# Side-chain requirements for a minibinder against a HigA family antitoxin

A protein surface that mixes hydrophobic and basic side chains poses a double problem: a binder must shield the nonpolar groups from water while leaving the neighbouring charges solvated or paired. The target here, a HigA family addiction module antitoxin from Idiomarinaceae, presents such a surface to a helical minibinder of 82 residues.

Target sequence: MRLQMNRVPTHPGTVLLERILKPRQLSLQKAAVNLGVSAKHLSEITRAMKPVTPSMAYRIELATGFSAEMFLRMQIKHDLYQLRQQHFDDVTAIT

Starting binder sequence: MKLLKELEKALEDEDFDEEIVLKLVRKVFKYFKNNKDIDKKEARKFKKVLEEAFVKLDDSVDDDLLDEIFEYIIYIHDRINQ

A model of the two together, with the target as the first chain:
């Protein structure tokens, strides 16, 4: 299955769920054991409610072999896109 | 392997040409897919270089092209872990 093109950067938790866990038929409970985290925490990540932190990215690399750096860059891209949609009244340019 | 080294070199340039890199990624993957003799150690090198390409291109190309590269990475990963 191909991800649809969209202008919102993909959250790395979505990639983990859709491209790694689901194709391997791994439940969140089983994957959480492999990753050494609670099923609740993993669920929040896969639902894009919580970030993939550096610790979590490294756990994913150890468990799956997919690059931690790849997950972290996806997270940064997603976070900056969300921040750019916000207005910050308390920030002025440094000149 | 000549193609893989070409891609690595193309990625080292801070001002790399995205079109050239994408072309090389496609050539590298085609070679990998068509060559059953690539062992697991060598396949990990292909995967690493394609992961670097994904990381460096992630803000420069549209999501469909990033999806294409990620599919290649998954293919190599799955073959390593058969």
């Amino acid at each position: 299955m191909r991800l649809q093109m969209n202008r919102v950067p993909t959250h790395p938790g979505t990639v983990l769920l859709e491209r790694i866990l689901k194709p391997r038929q791994l439940s969140l409970q089983k994957a959480a054991v492999n990753l050494g985290v609670s099923a609740k925490h993993l669920s929040e990540i896969t639902r894009a409610m919580k970030p993939v932190t550096p610790s979590m990215a490294y756990r994913i690399e150890l468990a799956t072999g997919f690059s931690a750096e790849m997950f972290l860059r996806m997270q940064i891209k997603h976070d900056l896109y969300q921040l750019r949609q916000q207005h910050f009244d308390d920030v002025t340019a440094i000149t | 392997m000549k193609l893989l080294k070409e891609l690595e070199k193309a990625l080292e340039d801070e001002d790399f040409d995205e079109e050239i890199v994408l072309k090389l990624v496609r050539k590298v993957f085609k070679y990998f897919k068509n060559n059953k003799d690539i062992d697991k150690k060598e396949a990990r090198k292909f995967k690493k270089v394609l992961e670097e390409a994904f990381v460096k291109l992630d803000d420069s190309v549209d999501d469909d092209l990033l999806d294409e590269i990620f599919e290649y990475i998954i293919y190599i990963h799955d073959r390593i872990n058969q």

Nothing here is measured experimentally; the structures and the effects on binding are all computational predictions.

In the starting model, the binder's third helix sets Phe54 and Val55 against target Met70, while its fourth helix gathers Phe70, Ile73, Ile74 and His77 around target Phe66. Each variant carries one or more swaps in the binder and is compared with its parent, the best design up to that point.

1. If Phe54Leu is applied to the binder, binding is predicted to stay roughly flat. The phenylalanine rests against target Met70 and Met74, whereas the smaller leucine only grazes Met70, and binder Phe70 loses its own contact with that methionine. The thinner packing carries no evident cost in this background. The starting design remains the parent.

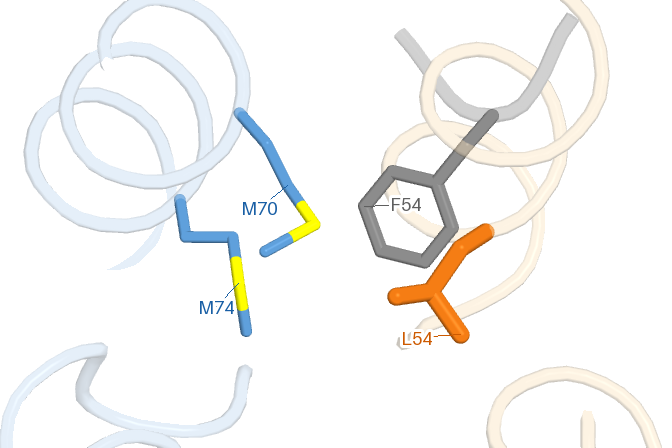
Phe54Leu beside target Met70 and Met74, with the old side chain in gray, the new one in orange and target residues in blue. Each close-up shows one of several predicted models, with close polar atoms joined by dashes; a bond that most other predictions lack is treated as absent in the text.

2. Applied to the parent, Leu66Met favors predicted binding. This fourth-helix leucine has no lasting contact with the target, but methionine just reaches target Arg7 and Arg19. Elsewhere, binder Glu19 meets target Leu3, and binder Asp59 forms a main-chain hydrogen bond with target Asn6. The longer, more flexible side chain may help the target's N-terminal loop settle against the binder. The swap is carried forward.

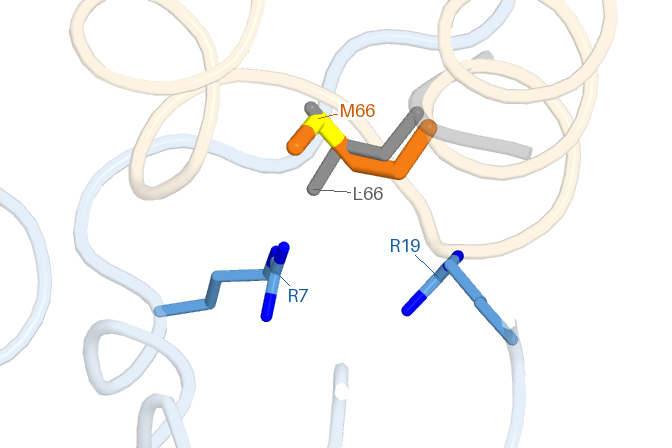
Leu66Met near target Arg7 and Arg19, with the earlier binder superimposed on the new pose.

3. The computed outcome of Phe70Tyr is a strongly destabilized complex. In the parent, the ring lies among target Val15, Arg19, Ile20, Phe66 and Met70; with tyrosine, the binder cannot be placed reliably. A plausible cause is that the added hydroxyl enters a largely nonpolar pocket without a hydrogen-bonding partner. The parent is retained.

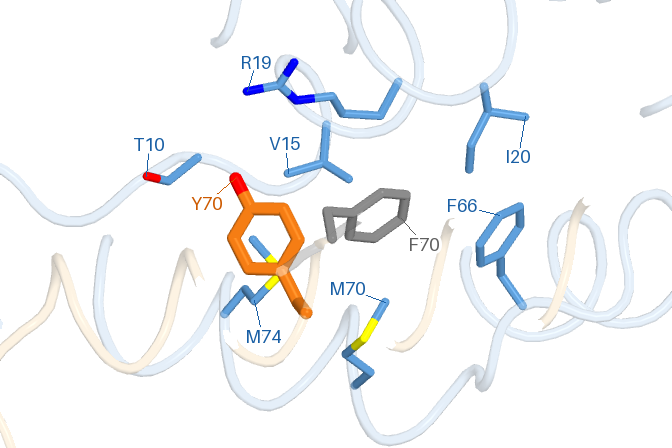
Phe70Tyr with target Val15, Arg19, Ile20, Phe66, Met70 and their neighbours.

4. If Val55Gln is introduced, binding is expected to fall sharply. The third-helix valine fits against target Met70, Arg73 and Met74, and its backbone hydrogen-bonds to target Lys77. The variant yields no dependable binding geometry, perhaps because a longer, polar side chain suits this methionine-lined patch poorly. Valine stays.

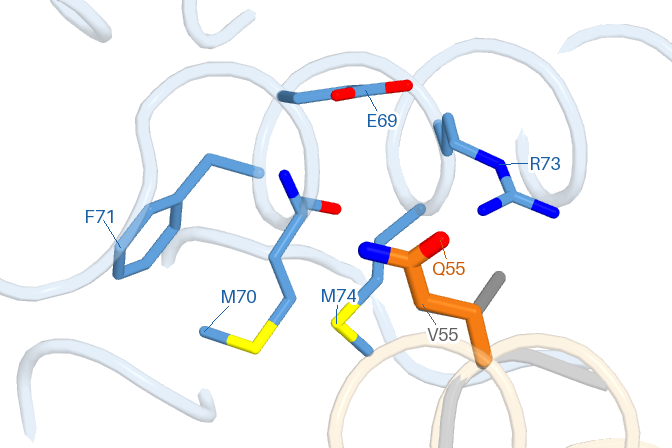
Val55Gln overlaid on the parent's pose, near target Met70, Arg73 and Met74.

5. Applied to the parent, Phe54Met disfavors modelled binding. Phe54 now lies against target Val15, Arg19 and Met74, while methionine contacts target Met70 and Met74. Binder Asp67 gains contact with target Arg19, but binder Val61 parts from target Leu3, and binder Phe70 from target Ile20 and Phe66. The ring may support the surrounding packing in this parent, although the earlier tolerance of leucine argues against a strict aromatic requirement. The swap is dropped.

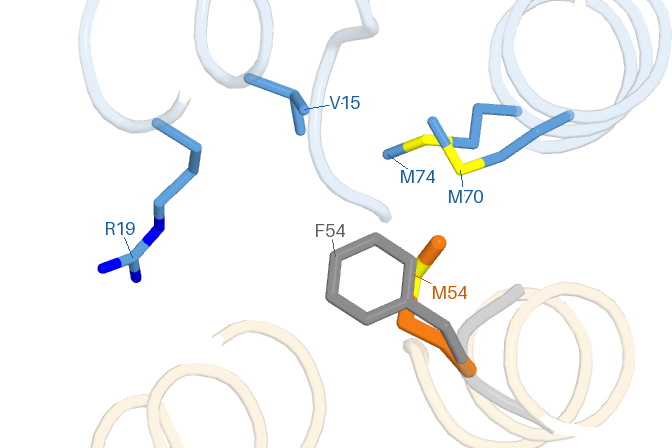
Phe54Met with target Val15, Arg19, Met70 and Met74.

6. The predicted outcome of Phe70Trp is a much more stable complex. Tryptophan keeps the same target partners, Val15, Arg19, Ile20, Phe66 and Met70, and binder Glu51 gains a hydrogen bond to target Ser67. The larger indole probably fills the pocket more completely, and its polar NH, placed differently from a tyrosine hydroxyl, may be easier to satisfy. This variant becomes the parent.

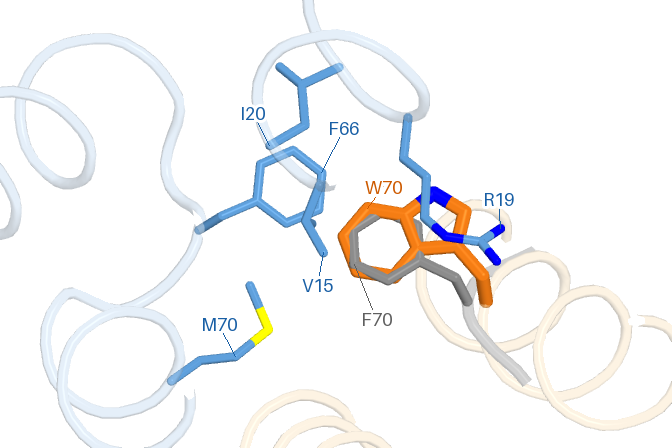
Phe70Trp among target Val15, Arg19, Ile20, Phe66 and Met70.

7. If Ser60Thr is applied, predicted binding stays about level. This loop residue moves its main-chain hydrogen bond from target Gln4 to Met5, while binder Asp59 and Asp62 gain contacts with target Pro9 and Met5, respectively. Backbone pairing is available to either residue, which may explain why the added methyl matters little. Serine is kept.

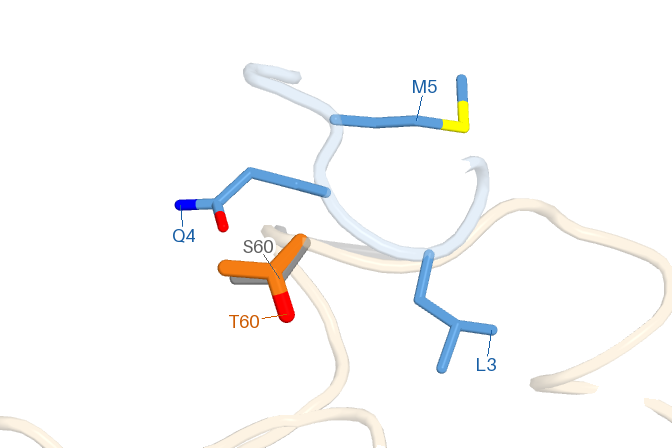
Ser60Thr alongside target Leu3, Gln4 and Met5.

8. Applied to the parent, Glu52Asn is essentially neutral for computed binding. A salt bridge from the third helix to target Arg73 becomes a hydrogen bond to the same residue, suggesting that the negative charge is dispensable. The parent is unchanged.

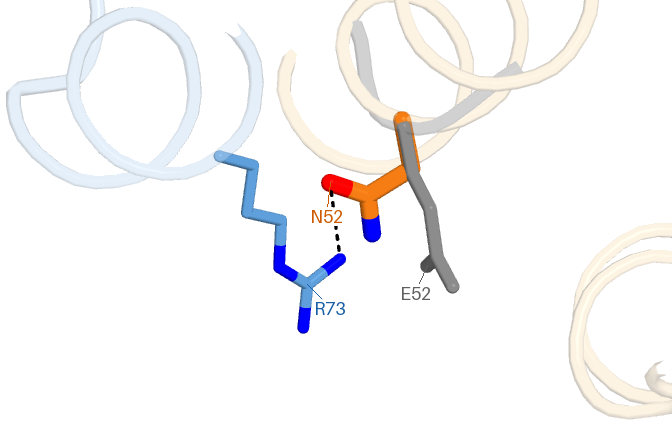
Glu52Asn beside target Arg73.

9. The modelled outcome of Glu19Leu is a complex of similar stability. The second-helix glutamate only brushes target Leu3, whereas leucine lies against both Met1 and Leu3. Nonpolar contact with a probably mobile chain end may be worth little, and the swap is not adopted.

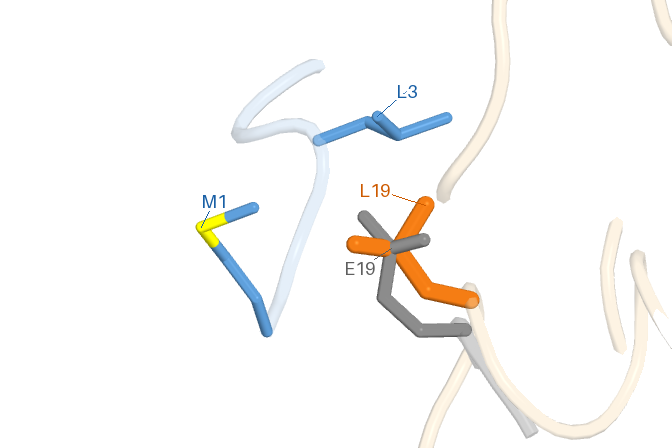
Glu19Leu with target Met1 and Leu3.

10. If Trp70Phe/Ile73Arg is applied, binding is predicted to drop steeply. In the parent, Trp70 occupies the hydrophobic pocket and Ile73 leans on target Phe66; the variant has no trustworthy docked arrangement. Reversing the favorable tryptophan swap probably contributes, and a charge beside target Phe66 may add to the penalty, but the arginine's effect is not isolated. Neither swap is kept.

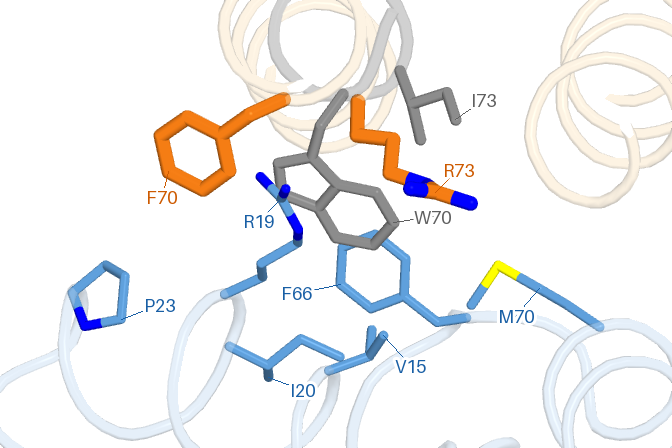
Trp70Phe/Ile73Arg overlaid on the parent's pose, with target Val15, Arg19, Ile20, Pro23, Phe66 and Met70.

11. Applied to the parent, Ile74Ser/His77Asn favors computed binding. Serine retains only a trace of the isoleucine's contact with target Phe66. Asparagine stays against target Gly65 and Phe66, but exchanges the histidine's hydrogen bond to target Arg24 for one to the backbone of target Thr64. Binder Glu51 gains packing against target Ser67, while binder Lys47 leaves target Phe66. Smaller polar residues may seat the fourth helix better against this target loop, though neither swap can be credited alone. Both are carried forward.

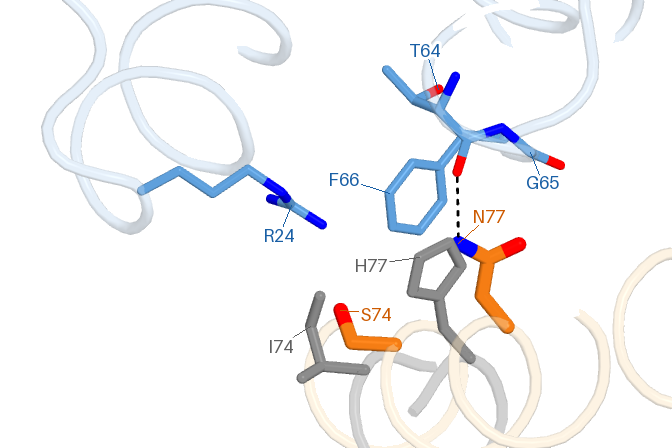
Ile74Ser/His77Asn near target Arg24, Thr64, Gly65 and Phe66.

12. The expected outcome of Leu11Val/Glu52Arg is little change in complex stability. Position 11, in the first helix, makes no persistent target contact with either side chain. Arg52 puts a positive charge near target Arg73, which the glutamate only skims in this parent, and binder Glu19 loses its packing against target Leu3. The flexible arginines may limit their repulsion by remaining solvated. The parent stands.

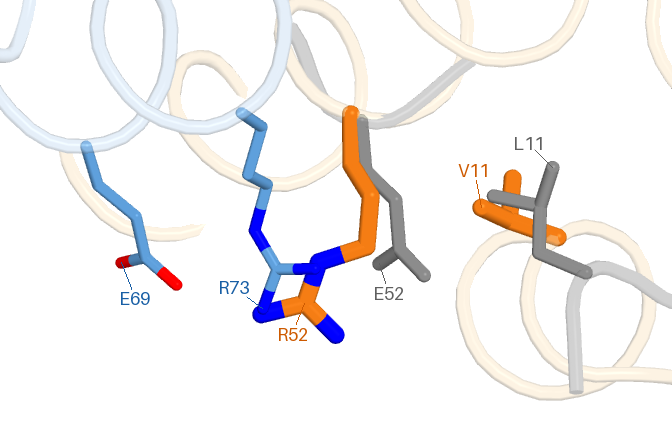
The Leu11Val/Glu52Arg variant near target Glu69 and Arg73.

13. If Lys33Glu/Leu65Ile is introduced, modelled binding remains nearly flat. The second-helix charge reversal involves no stable target contact, and Ile65 in the fourth helix, like leucine, scarcely reaches target Leu3. New contacts from binder Asp59 to target Pro9 and from binder Asp62 to target Met5 bring no apparent benefit. The pair is set aside.

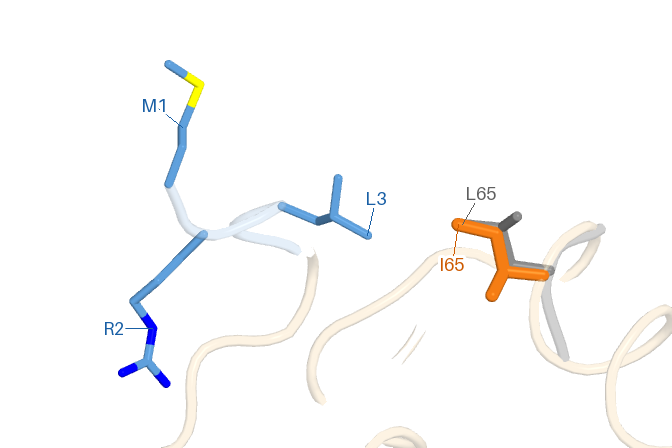
Leu65Ile beside target Met1, Arg2 and Leu3.

14. Applied to the parent, Glu18Pro is predicted to be about neutral for binding. Both residues make glancing contact with target Leu3, and binder Asp62 gains a main-chain hydrogen bond with target Arg2. Proline is presumably tolerated because it sits near the start of the second helix, where its missing backbone NH matters less. Glutamate is retained.

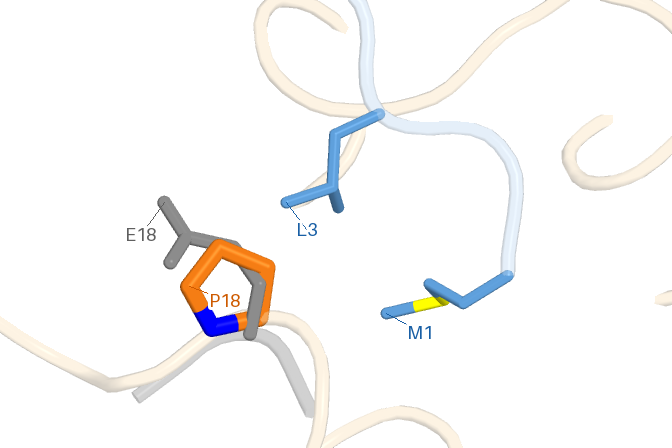
Glu18Pro near target Met1 and Leu3.

15. The computed outcome of Asp62Ser is a complex about as stable as before. The loop aspartate has no consistent target partner, while serine lightly meets target Leu3, Met5 and Arg7, and binder Asp59 gains contact with target Pro9. These additions seem too marginal to matter, and the swap is not kept.

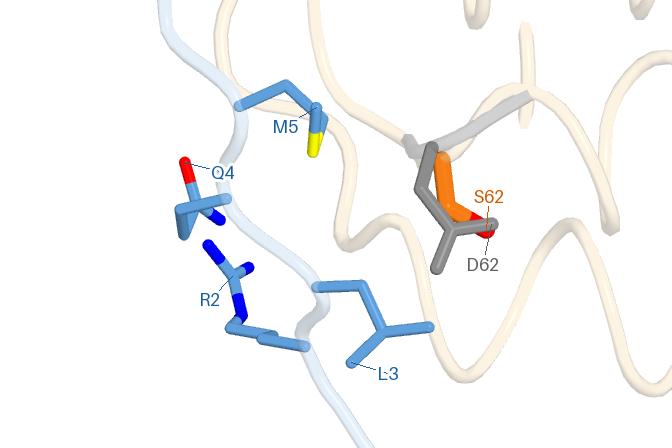
Asp62Ser alongside target Arg2, Leu3, Gln4 and Met5.

16. If Lys56Gln is applied, binding is expected to hold roughly steady. The third-helix lysine has slight contact with target Lys77, and glutamine hydrogen-bonds to that residue through its own backbone. Removing the positive charge offers no discernible advantage, so lysine remains.

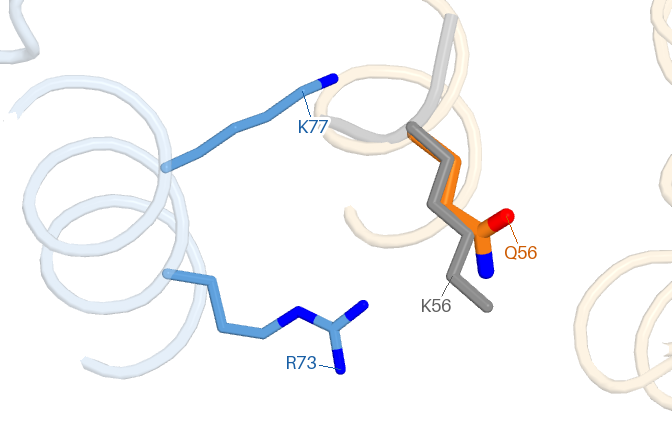
Lys56Gln with target Arg73 and Lys77.

The best design overall carries Leu66Met/Phe70Trp/Ile74Ser/His77Asn. It is predicted to bind far better than the starting design, and its interface is modelled with confidence.

Final binder sequence: MKLLKELEKALEDEDFDEEIVLKLVRKVFKYFKNNKDIDKKEARKFKKVLEEAFVKLDDSVDDDLMDEIWEYISYINDRINQ

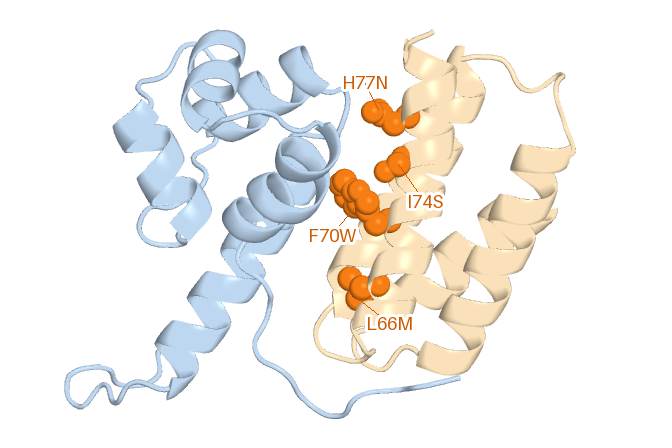
The whole final complex, with the target in pale blue, the binder in pale orange and side chains that differ from the start as orange spheres.

Above all, the predictions favor tryptophan at binder position 70, where it sits among target Val15, Arg19, Ile20, Phe66 and Met70 and, in the final model, hydrogen-bonds to the backbone of Arg19. Around it they favor nonpolar binder residues: Phe54 and the compact Val55 against the target's helices, Ile73 against target Phe66, and methionine at position 66. The small polar pair Ser74 and Asn77 suits the target loop near Gly65. Acidic binder residues complement the basic rim, with Asp58 and Asp63 pairing with target Arg7, Asp59 with target Lys77 and Asp67 with target Arg19, although no swap tests these directly.

The predictions disfavor tyrosine at binder position 70, glutamine at 55, the combination of Phe70 with Arg73 and, less severely, methionine at 54. They are largely indifferent to the charge at position 52 and to the swaps tried at positions 18, 19, 60, 62 and 65, which face the target's N-terminal tail.